The site on this DUF4440 domain-containing protein from Actinomycetes posed a problem of mixed chemistry. Its helices, strands and loops set acidic and amide side chains beside leucine, methionine and phenylalanine, so an antibody Fv had to cover nonpolar surface while accommodating the polar groups around it. No binding measurements entered this work, and every structure and outcome was a prediction.

Target sequence: MPYVDSAPVADQAVAEQLFDDAVRRYNEAFADRDVDRFLRFFREDATKIDSSGEAQWDKSQIADLFGELFKMDFEETVTPVKKVVDGDTALLVTDIKLVSKHFAEHFLTALTFTNRDGDWKVLAAASTNLPS

Starting Fv: VH: DVQLQESGPSLVKPSQTLSLTCSVTGDSITSDSWSWIRKFPGNRLEYMGYVKSDGSTKYNPSLKSRISITRDTSKNQYYLDLNSVTTEDTATYYCANRKLAYWGQGTLVTVSA VL: DIVLTQSPATLSVTPGNSVSLSCRASQSSVLGYHWYQQKSHESPRLLIKYAVLLESGIPSRFSGSGSGTDFTLSINSVETEDFGMYFCQQTASSPYTFGGGTKLEIK

Predicted complex (target, then binder):
Amino acid sequence: MPYVDSAPVADQAVAEQLFDDAVRRYNEAFADRDVDRFLRFFREDATKIDSSGEAQWDKSQIADLFGELFKMDFEETVTPVKKVVDGDTALLVTDIKLVSKHFAEHFLTALTFTNRDGDWKVLAAASTNLPS
Amino acid sequence: DVQLQESGPSLVKPSQTLSLTCSVTGDSITSDSWSWIRKFPGNRLEYMGYVKSDGSTKYNPSLKSRISITRDTSKNQYYLDLNSVTTEDTATYYCANRKLAYWGQGTLVTVSA
Amino acid sequence: DIVLTQSPATLSVTPGNSVSLSCRASQSSVLGYHWYQQKSHESPRLLIKYAVLLESGIPSRFSGSGSGTDFTLSINSVETEDFGMYFCQQTASSPYTFGGGTKLEIK
């Protein structure tokens, strides 16, 4: 029997499946407005770069943002744009619309995830506003 | 009830260091991030910087190396040091938490020869 | 730095009438705008956070709206205790910046 080259493919396919599951759970925490569960997807050294590209938010500021955002009444539309999984690193780009009675926001978000100790977590989030 | 109170000199000479203390009651300073804001004559507000719950700091780049914000967790106080002041640093100085939900009453500091 | 331009600089109103105060940002950003009231000889008071979220204890006659670069504070049926200065602030980009203020005064 020829030896099987499936280990590299199986490892990549498994990594992609684990990442897809992590993204699903990430999105479920957001949809449930569960702040504590959502923030567990962020590393302690996570950063967020706002739409200006100059401010860097630490995890405490990320927590403040989502803690307040989850109190708001809005509908979200999250559309995947690009996914790249490469070993213990992943990129997810999404198109996001947030709409409520009082505001409407449309932006593109790039998330960098890393896998340490079996857990896919966000290391970095960068967003840019899109014209409405 | 979280309360903040500024203290320090009301008059500082040019080229000296402006040093202020904020005393916090009703909460531990390790459970939030704490900031300094100033209001210039003419109603212009400036966010000067803050110290995070882990003790690290972020400063307004316009103040560069002149500013230092420190804390003493045993006294539940945090501090502003602003070096090399000029008359343009004359302002009312406020301490507040980072989200600006709690403010001290403010203290006027005049920089004059 | 994000520059916040508030208009008008002064707004005279008879109590009972409604007003809107404008804040325009030099750059578009996601939900990092806040509104403060400052009365004479008092510290600023947070009214609205993240453009739209009313702070606890603030009367419901205050409301906020807007997105992108254009933000509005509305006061429905102004009361005599509402006169004073109003500032917008952004925390979307470092350094955090304030607008120049709008003075609300009795007509």

Numbering was sequential along each chain. Binder residues are marked heavy or light, and all others belong to the target. Each candidate was built on the baseline, the best design up to that point, and compared with it.

## Candidate 1: three light-chain loops

Light p.Ser28Asn/p.Tyr50Val/p.Ser93Arg yielded a binder predicted to grip the target less firmly, and was set aside. Light Ser28 had hydrogen-bonded to Asn129, light Tyr50 had lain against Leu65, Glu68 and Met72, and light Ser93 had grazed the Asp50 loop. The variant could not be placed reliably, and no single substitution could be blamed.

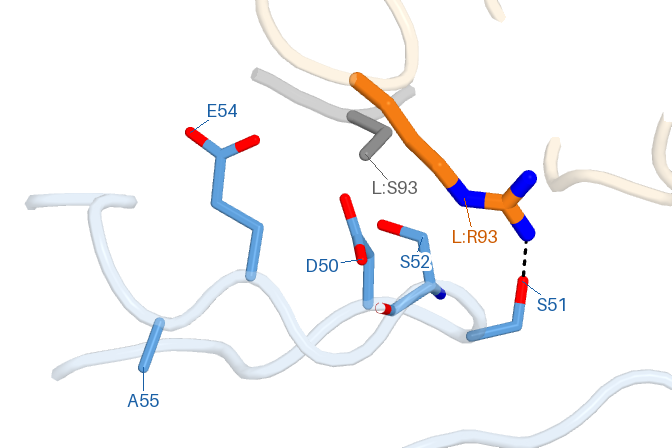
Light p.Ser93Arg near Asp50, Ser51 and Ser52, with the old side chain gray, the new one orange and target residues blue. Dashes in these pictures mark polar contacts in a single prediction; only those that persist from model to model count as bonds in the text.

## Candidate 2: light position 50

Light p.Tyr50Gly lowered predicted affinity and was not kept. Glycine offered nothing to replace the ring that had covered Leu65, Glu68 and Met72. The new pose was uncertain, but the lost packing was a plausible cause.

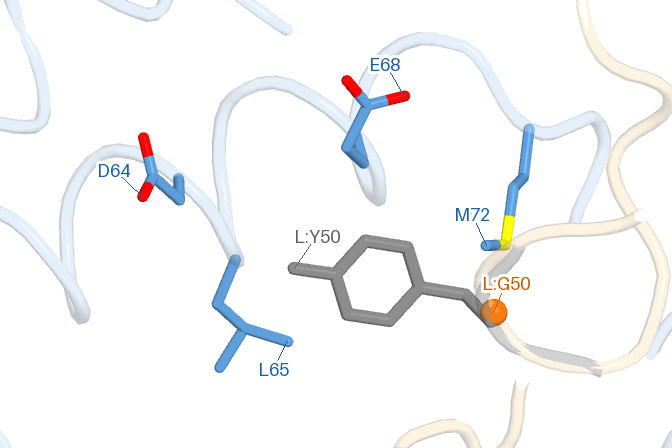
Light p.Tyr50Gly laid onto the earlier pose, beside Leu65, Glu68 and Met72.

## Candidate 3: heavy position 52

The predicted effect of heavy p.Lys52Tyr was weaker binding, so the baseline stood. The CDR-H2 lysine had only brushed Asp58, and no dependable pose emerged for tyrosine. Removing a positive charge near that carboxylate may have mattered.

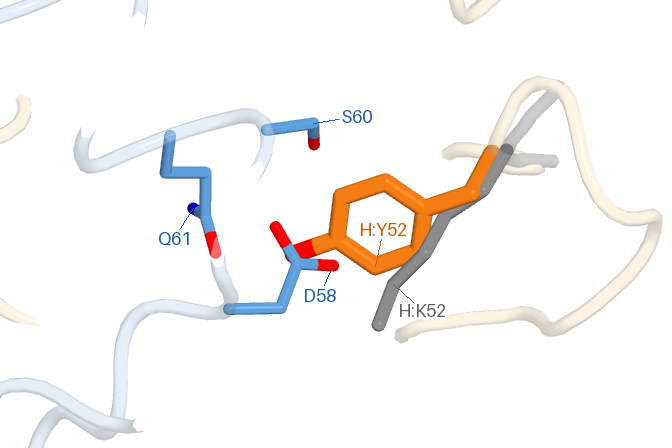
Heavy p.Lys52Tyr laid onto the earlier pose, near Asp58, Ser60 and Gln61.

## Candidate 4: CDR-H2 and CDR-L1

In the heavy p.Lys52Arg/light p.Ser28Glu variant, modelled recognition was poorer, and the pair was discarded. Arginine preserved the charge near Asp58, whereas glutamate put a longer, anionic group where serine had bonded to Asn129. With the binding mode unresolved, their effects could not be separated.

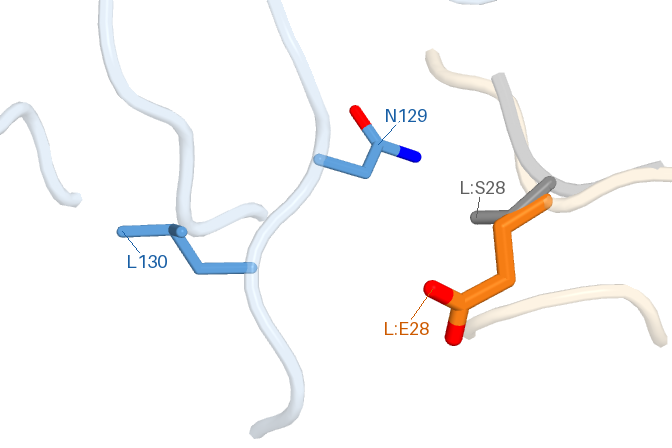
Light p.Ser28Glu laid onto the earlier pose, beside Asn129 and Leu130.

## Candidate 5: charges in the light chain

For light p.Ser29Arg/p.Tyr50Lys/p.Ser93Asp, the computed change in binding was a decrease, and the baseline remained. Both serines had been marginal contacts. Lysine sacrificed the ring over Leu65 and Met72, and aspartate risked repulsion from Asp50 and Glu54, although no trustworthy pose supported either explanation.

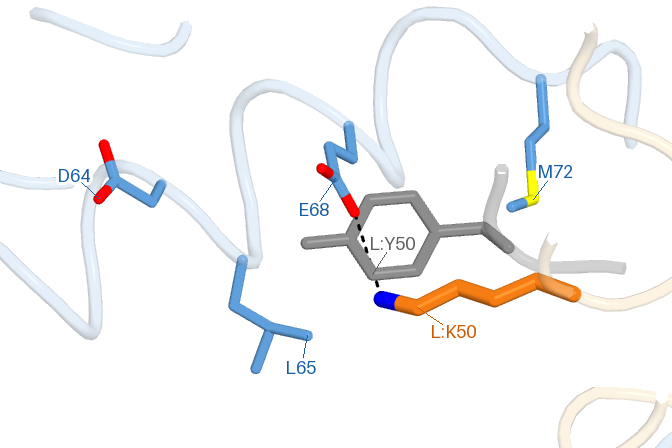
Light p.Tyr50Lys with Asp64, Leu65, Glu68 and Met72.

## Candidate 6: heavy position 98

Heavy p.Arg98Tyr was predicted to bind more tightly and became the baseline. In CDR-H3, arginine had packed against Gln61 and formed a salt bridge with Asp64. Tyrosine gave up the bridge but both packed against and hydrogen-bonded to Gln61. Elsewhere, heavy Lys58 met Gln56, and light Ser94 gained a backbone hydrogen bond with Asp50. The bridge may have been dispensable because heavy Lys99 also paired with Asp64.

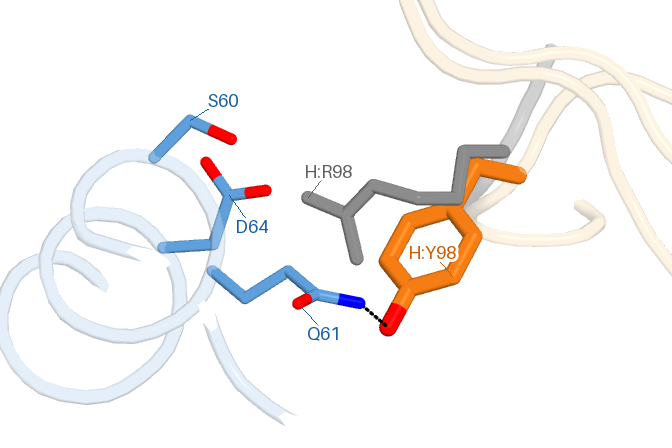
Heavy p.Arg98Tyr with Ser60, Gln61 and Asp64.

## Candidate 7: CDR-H1, CDR-L1 and CDR-L3

Heavy p.Ser33Tyr/light p.Val30Gln/light p.Ala92Gly gave a far firmer predicted grip, and all three were carried forward. Where serine had made no steady contact, heavy Tyr33 hydrogen-bonded to Asp58 and rested against Asp58 and Gln61. Light Gln30 bonded to Asn129, as valine had through the backbone. Light position 92 stayed peripheral, and heavy Lys58 left Gln56. The tyrosine added the most evident contacts, but its share of the gain was not isolated.

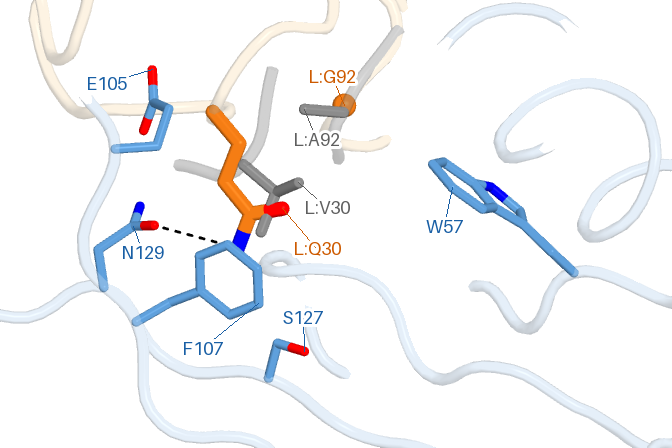
Light p.Val30Gln/p.Ala92Gly with Trp57, Glu105, Phe107, Ser127 and Asn129.

## Candidate 8: light positions 51 and 54

Light p.Ala51Val/p.Leu54Arg raised predicted affinity and entered the baseline. Neither original CDR-L2 residue had engaged the target steadily. The valine just reached Phe103 and the arginine found no stable partner, while light Leu31 lost Met72 and light Ser67 lost Phe103. These contacts did not explain the gain.

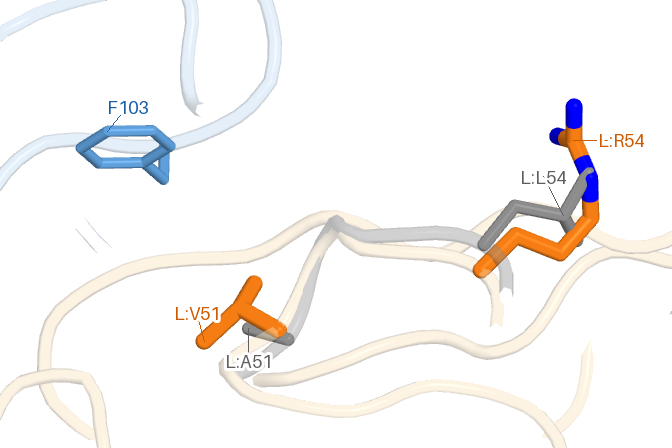
Light p.Ala51Val/p.Leu54Arg, shown with Phe103.

## Candidate 9: light position 93

Light p.Ser93Tyr was predicted to make binding much weaker, and serine was retained. It had only skimmed Asp50 and Ser52. Tyrosine packed against Ser51, but light Tyr96 lost its hydrogen bond to Trp57, suggesting that the bulky ring disturbed the seating of CDR-L3.

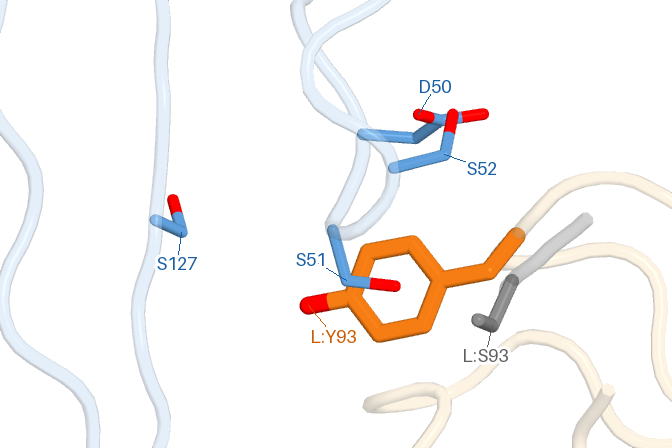
Light p.Ser93Tyr with Asp50, Ser51, Ser52 and Ser127.

## Candidate 10: light position 49

In the light p.Lys49Arg variant, predicted recognition was essentially intact, and the baseline kept its lysine. Either framework cation formed a salt bridge with Glu68 while lying near the like charge of Lys71. A new bridge from heavy Lys99 to Glu68, and packing of light Leu31 against Met72, brought no clear advantage.

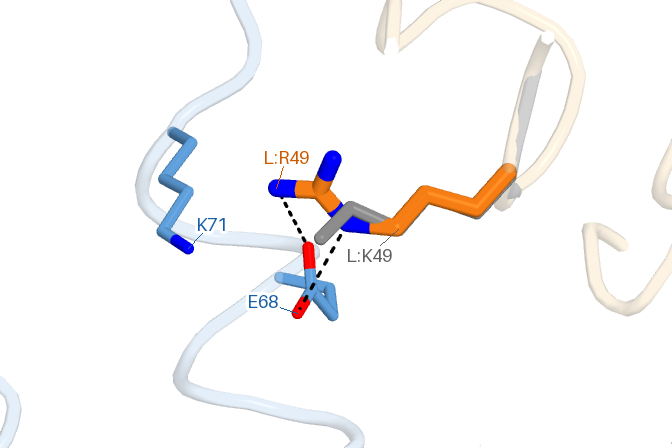
Light p.Lys49Arg with Glu68 and Lys71.

## Candidate 11: three CDR-L2 positions

For light p.Tyr50Arg/p.Val51Tyr/p.Leu53Val, the computed change was a large decrease in binding, and none was adopted. Light Tyr50 and light Leu53 had together covered the helix from Leu65 to Met72. The variant charged the first position, shortened the second and added bulk near Phe103. Any of these could have contributed, and its placement was uncertain.

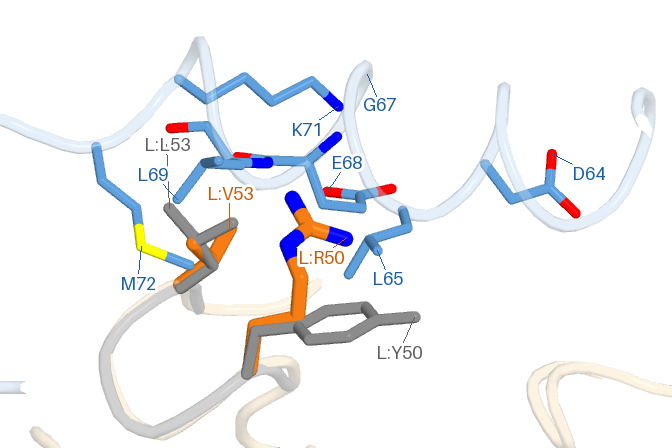
Light p.Tyr50Arg/p.Leu53Val laid onto the earlier pose, near Leu65, Glu68, Lys71 and Met72.

## Candidate 12: CDR-H1, CDR-L2 and CDR-L3

Heavy p.Tyr33Met/light p.Val52Leu/light p.Ser93Ala was predicted to bind far more loosely and was dropped. Methionine kept the packing against Gln61 but, lacking a hydroxyl, lost the bond to Asp58. Leucine added His102 to valine's contacts with Met72 and Phe103, and alanine remained marginal. Heavy Tyr50 gained packing against Gln61 and heavy Lys52 bonded to the Gln56 backbone, but hydrogen bonds from light Gly68 to Glu105 and light Tyr96 to Trp57 disappeared. The cost could not be apportioned.

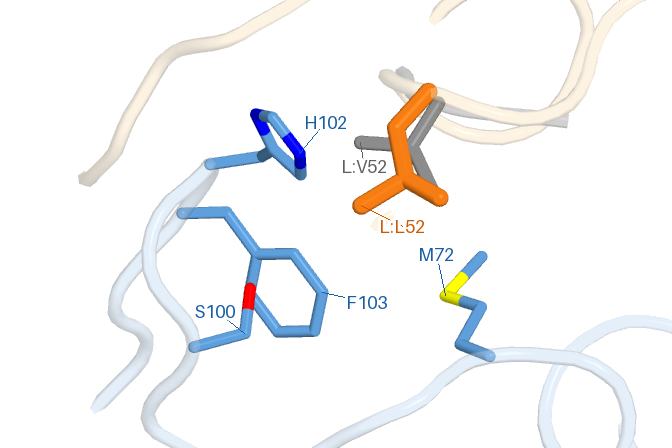
Light p.Val52Leu with Met72, His102 and Phe103.

## Candidate 13: an amide at heavy position 33

Heavy p.Tyr33Asn yielded a binder with a less firm predicted grip, leaving the baseline unchanged. Asparagine lost Asp58 and scarcely reached Gln61, and light Tyr96 again released Trp57. New contacts from heavy Lys52 and heavy Lys58 to Gln56, and light Val52 to His102, did not compensate. Polarity without tyrosine's reach appeared insufficient.

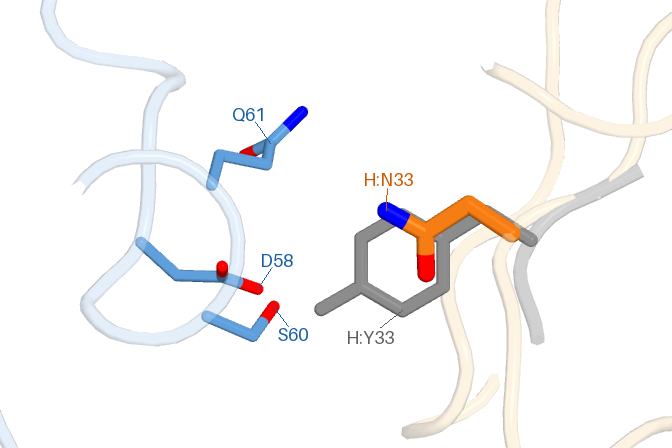
Heavy p.Tyr33Asn with Asp58, Ser60 and Gln61.

## Candidate 14: an acid at heavy position 33

Heavy p.Tyr33Asp sharply lowered predicted affinity, and tyrosine stayed. Aspartate held neither Asp58 nor Gln61, heavy Tyr98 ceased packing against Gln61, and light Gly68 lost its bond to Glu105. Since the similarly sized asparagine had cost less, repulsion from Asp58 probably compounded the loss of the ring.

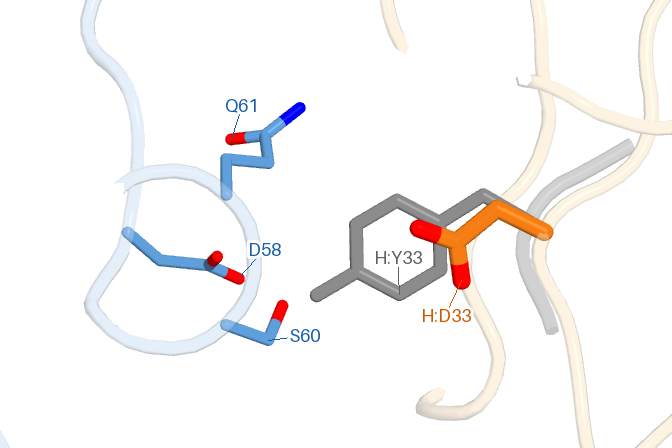
Heavy p.Tyr33Asp with Asp58, Ser60 and Gln61.

## Candidate 15: light position 53

The predicted effect of light p.Leu53Gln was far weaker binding, and it was rejected. Leucine had lain against Glu68, Lys71 and Met72, and the variant had no well-defined pose. Despite the two charged neighbours, this patch seemed to favor a nonpolar partner, presumably for methionine and the aliphatic stems of the other two.

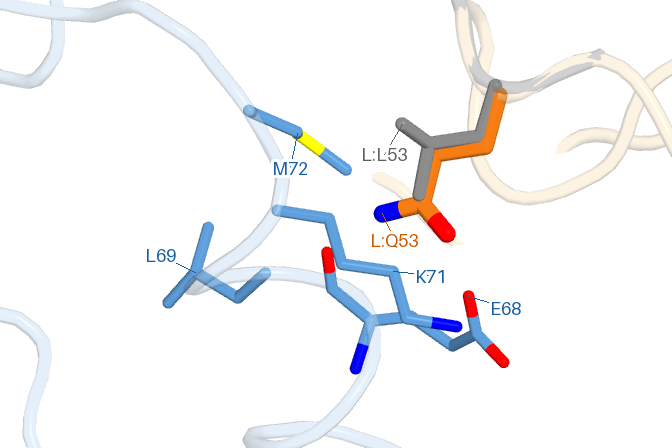
Light p.Leu53Gln laid onto the earlier pose, near Glu68, Lys71 and Met72.

## Candidate 16: heavy position 50

In the heavy p.Tyr50Lys variant, modelled recognition was much poorer, so the baseline held. This CDR-H2 tyrosine had hydrogen-bonded to Gln61, which lysine hardly met. Heavy Tyr33 also lost its packing against Asp58 and Gln61, and heavy Tyr98 its bond to Gln61. New bonds from heavy Lys58 to Gln56 and Gln61, and contact between light Leu31 and Met72, did not offset this. The three tyrosines apparently supported one another.

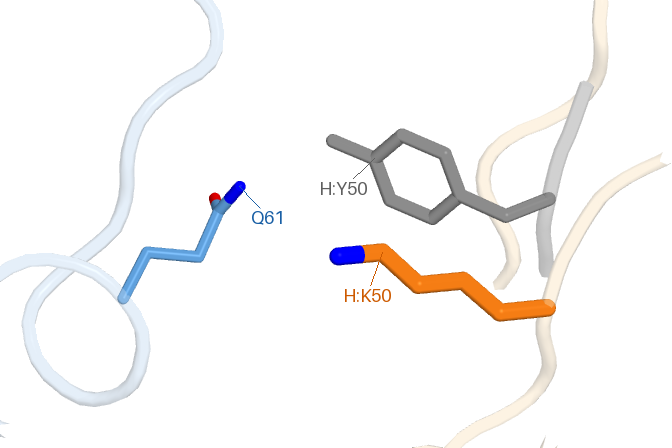
Heavy p.Tyr50Lys with Gln61.

## The resulting interface

Candidate 8 was the best design overall, carrying heavy p.Ser33Tyr/p.Arg98Tyr and light p.Val30Gln/p.Ala51Val/p.Leu54Arg/p.Ala92Gly. It was predicted to bind far better than the starting Fv, and its interface was modelled with confidence.

Final Fv: VH: DVQLQESGPSLVKPSQTLSLTCSVTGDSITSDYWSWIRKFPGNRLEYMGYVKSDGSTKYNPSLKSRISITRDTSKNQYYLDLNSVTTEDTATYYCANYKLAYWGQGTLVTVSA VL: DIVLTQSPATLSVTPGNSVSLSCRASQSSQLGYHWYQQKSHESPRLLIKYVVLRESGIPSRFSGSGSGTDFTLSINSVETEDFGMYFCQQTGSSPYTFGGGTKLEIK

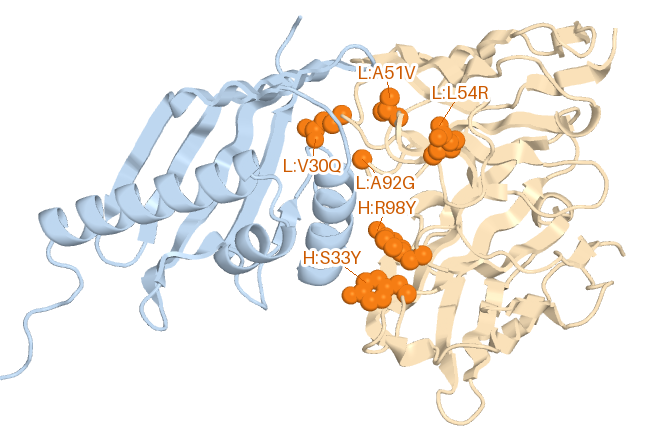
The final complex, with the target pale blue, the binder pale orange and side chains differing from the start as orange spheres.

The predictions favored tyrosines at heavy positions 33, 50 and 98, combining packing and hydrogen bonds around Asp58 and Gln61. Farther along the helix, they favored an aromatic ring at light 50 and leucine at light 53, which joined light Val52 in covering Met72. Cations met the acids: heavy Lys52 at Asp58, heavy Lys99 at Asp64, and either lysine or arginine at light 49 for Glu68. Light Ser28 and light Gln30 bonded to Asn129, while light Leu31 and light framework residues 65 to 68 lined the stretch from His102 to Glu105, although none of these was tested alone.

The predictions disfavored short polar and especially acidic residues at heavy 33, lysine at heavy 50, and tyrosine in place of heavy Lys52. In the light chain, they argued against removing the ring at 50, making 53 polar, or adding bulk at 93, where serine left the bond between light Tyr96 and Trp57 intact.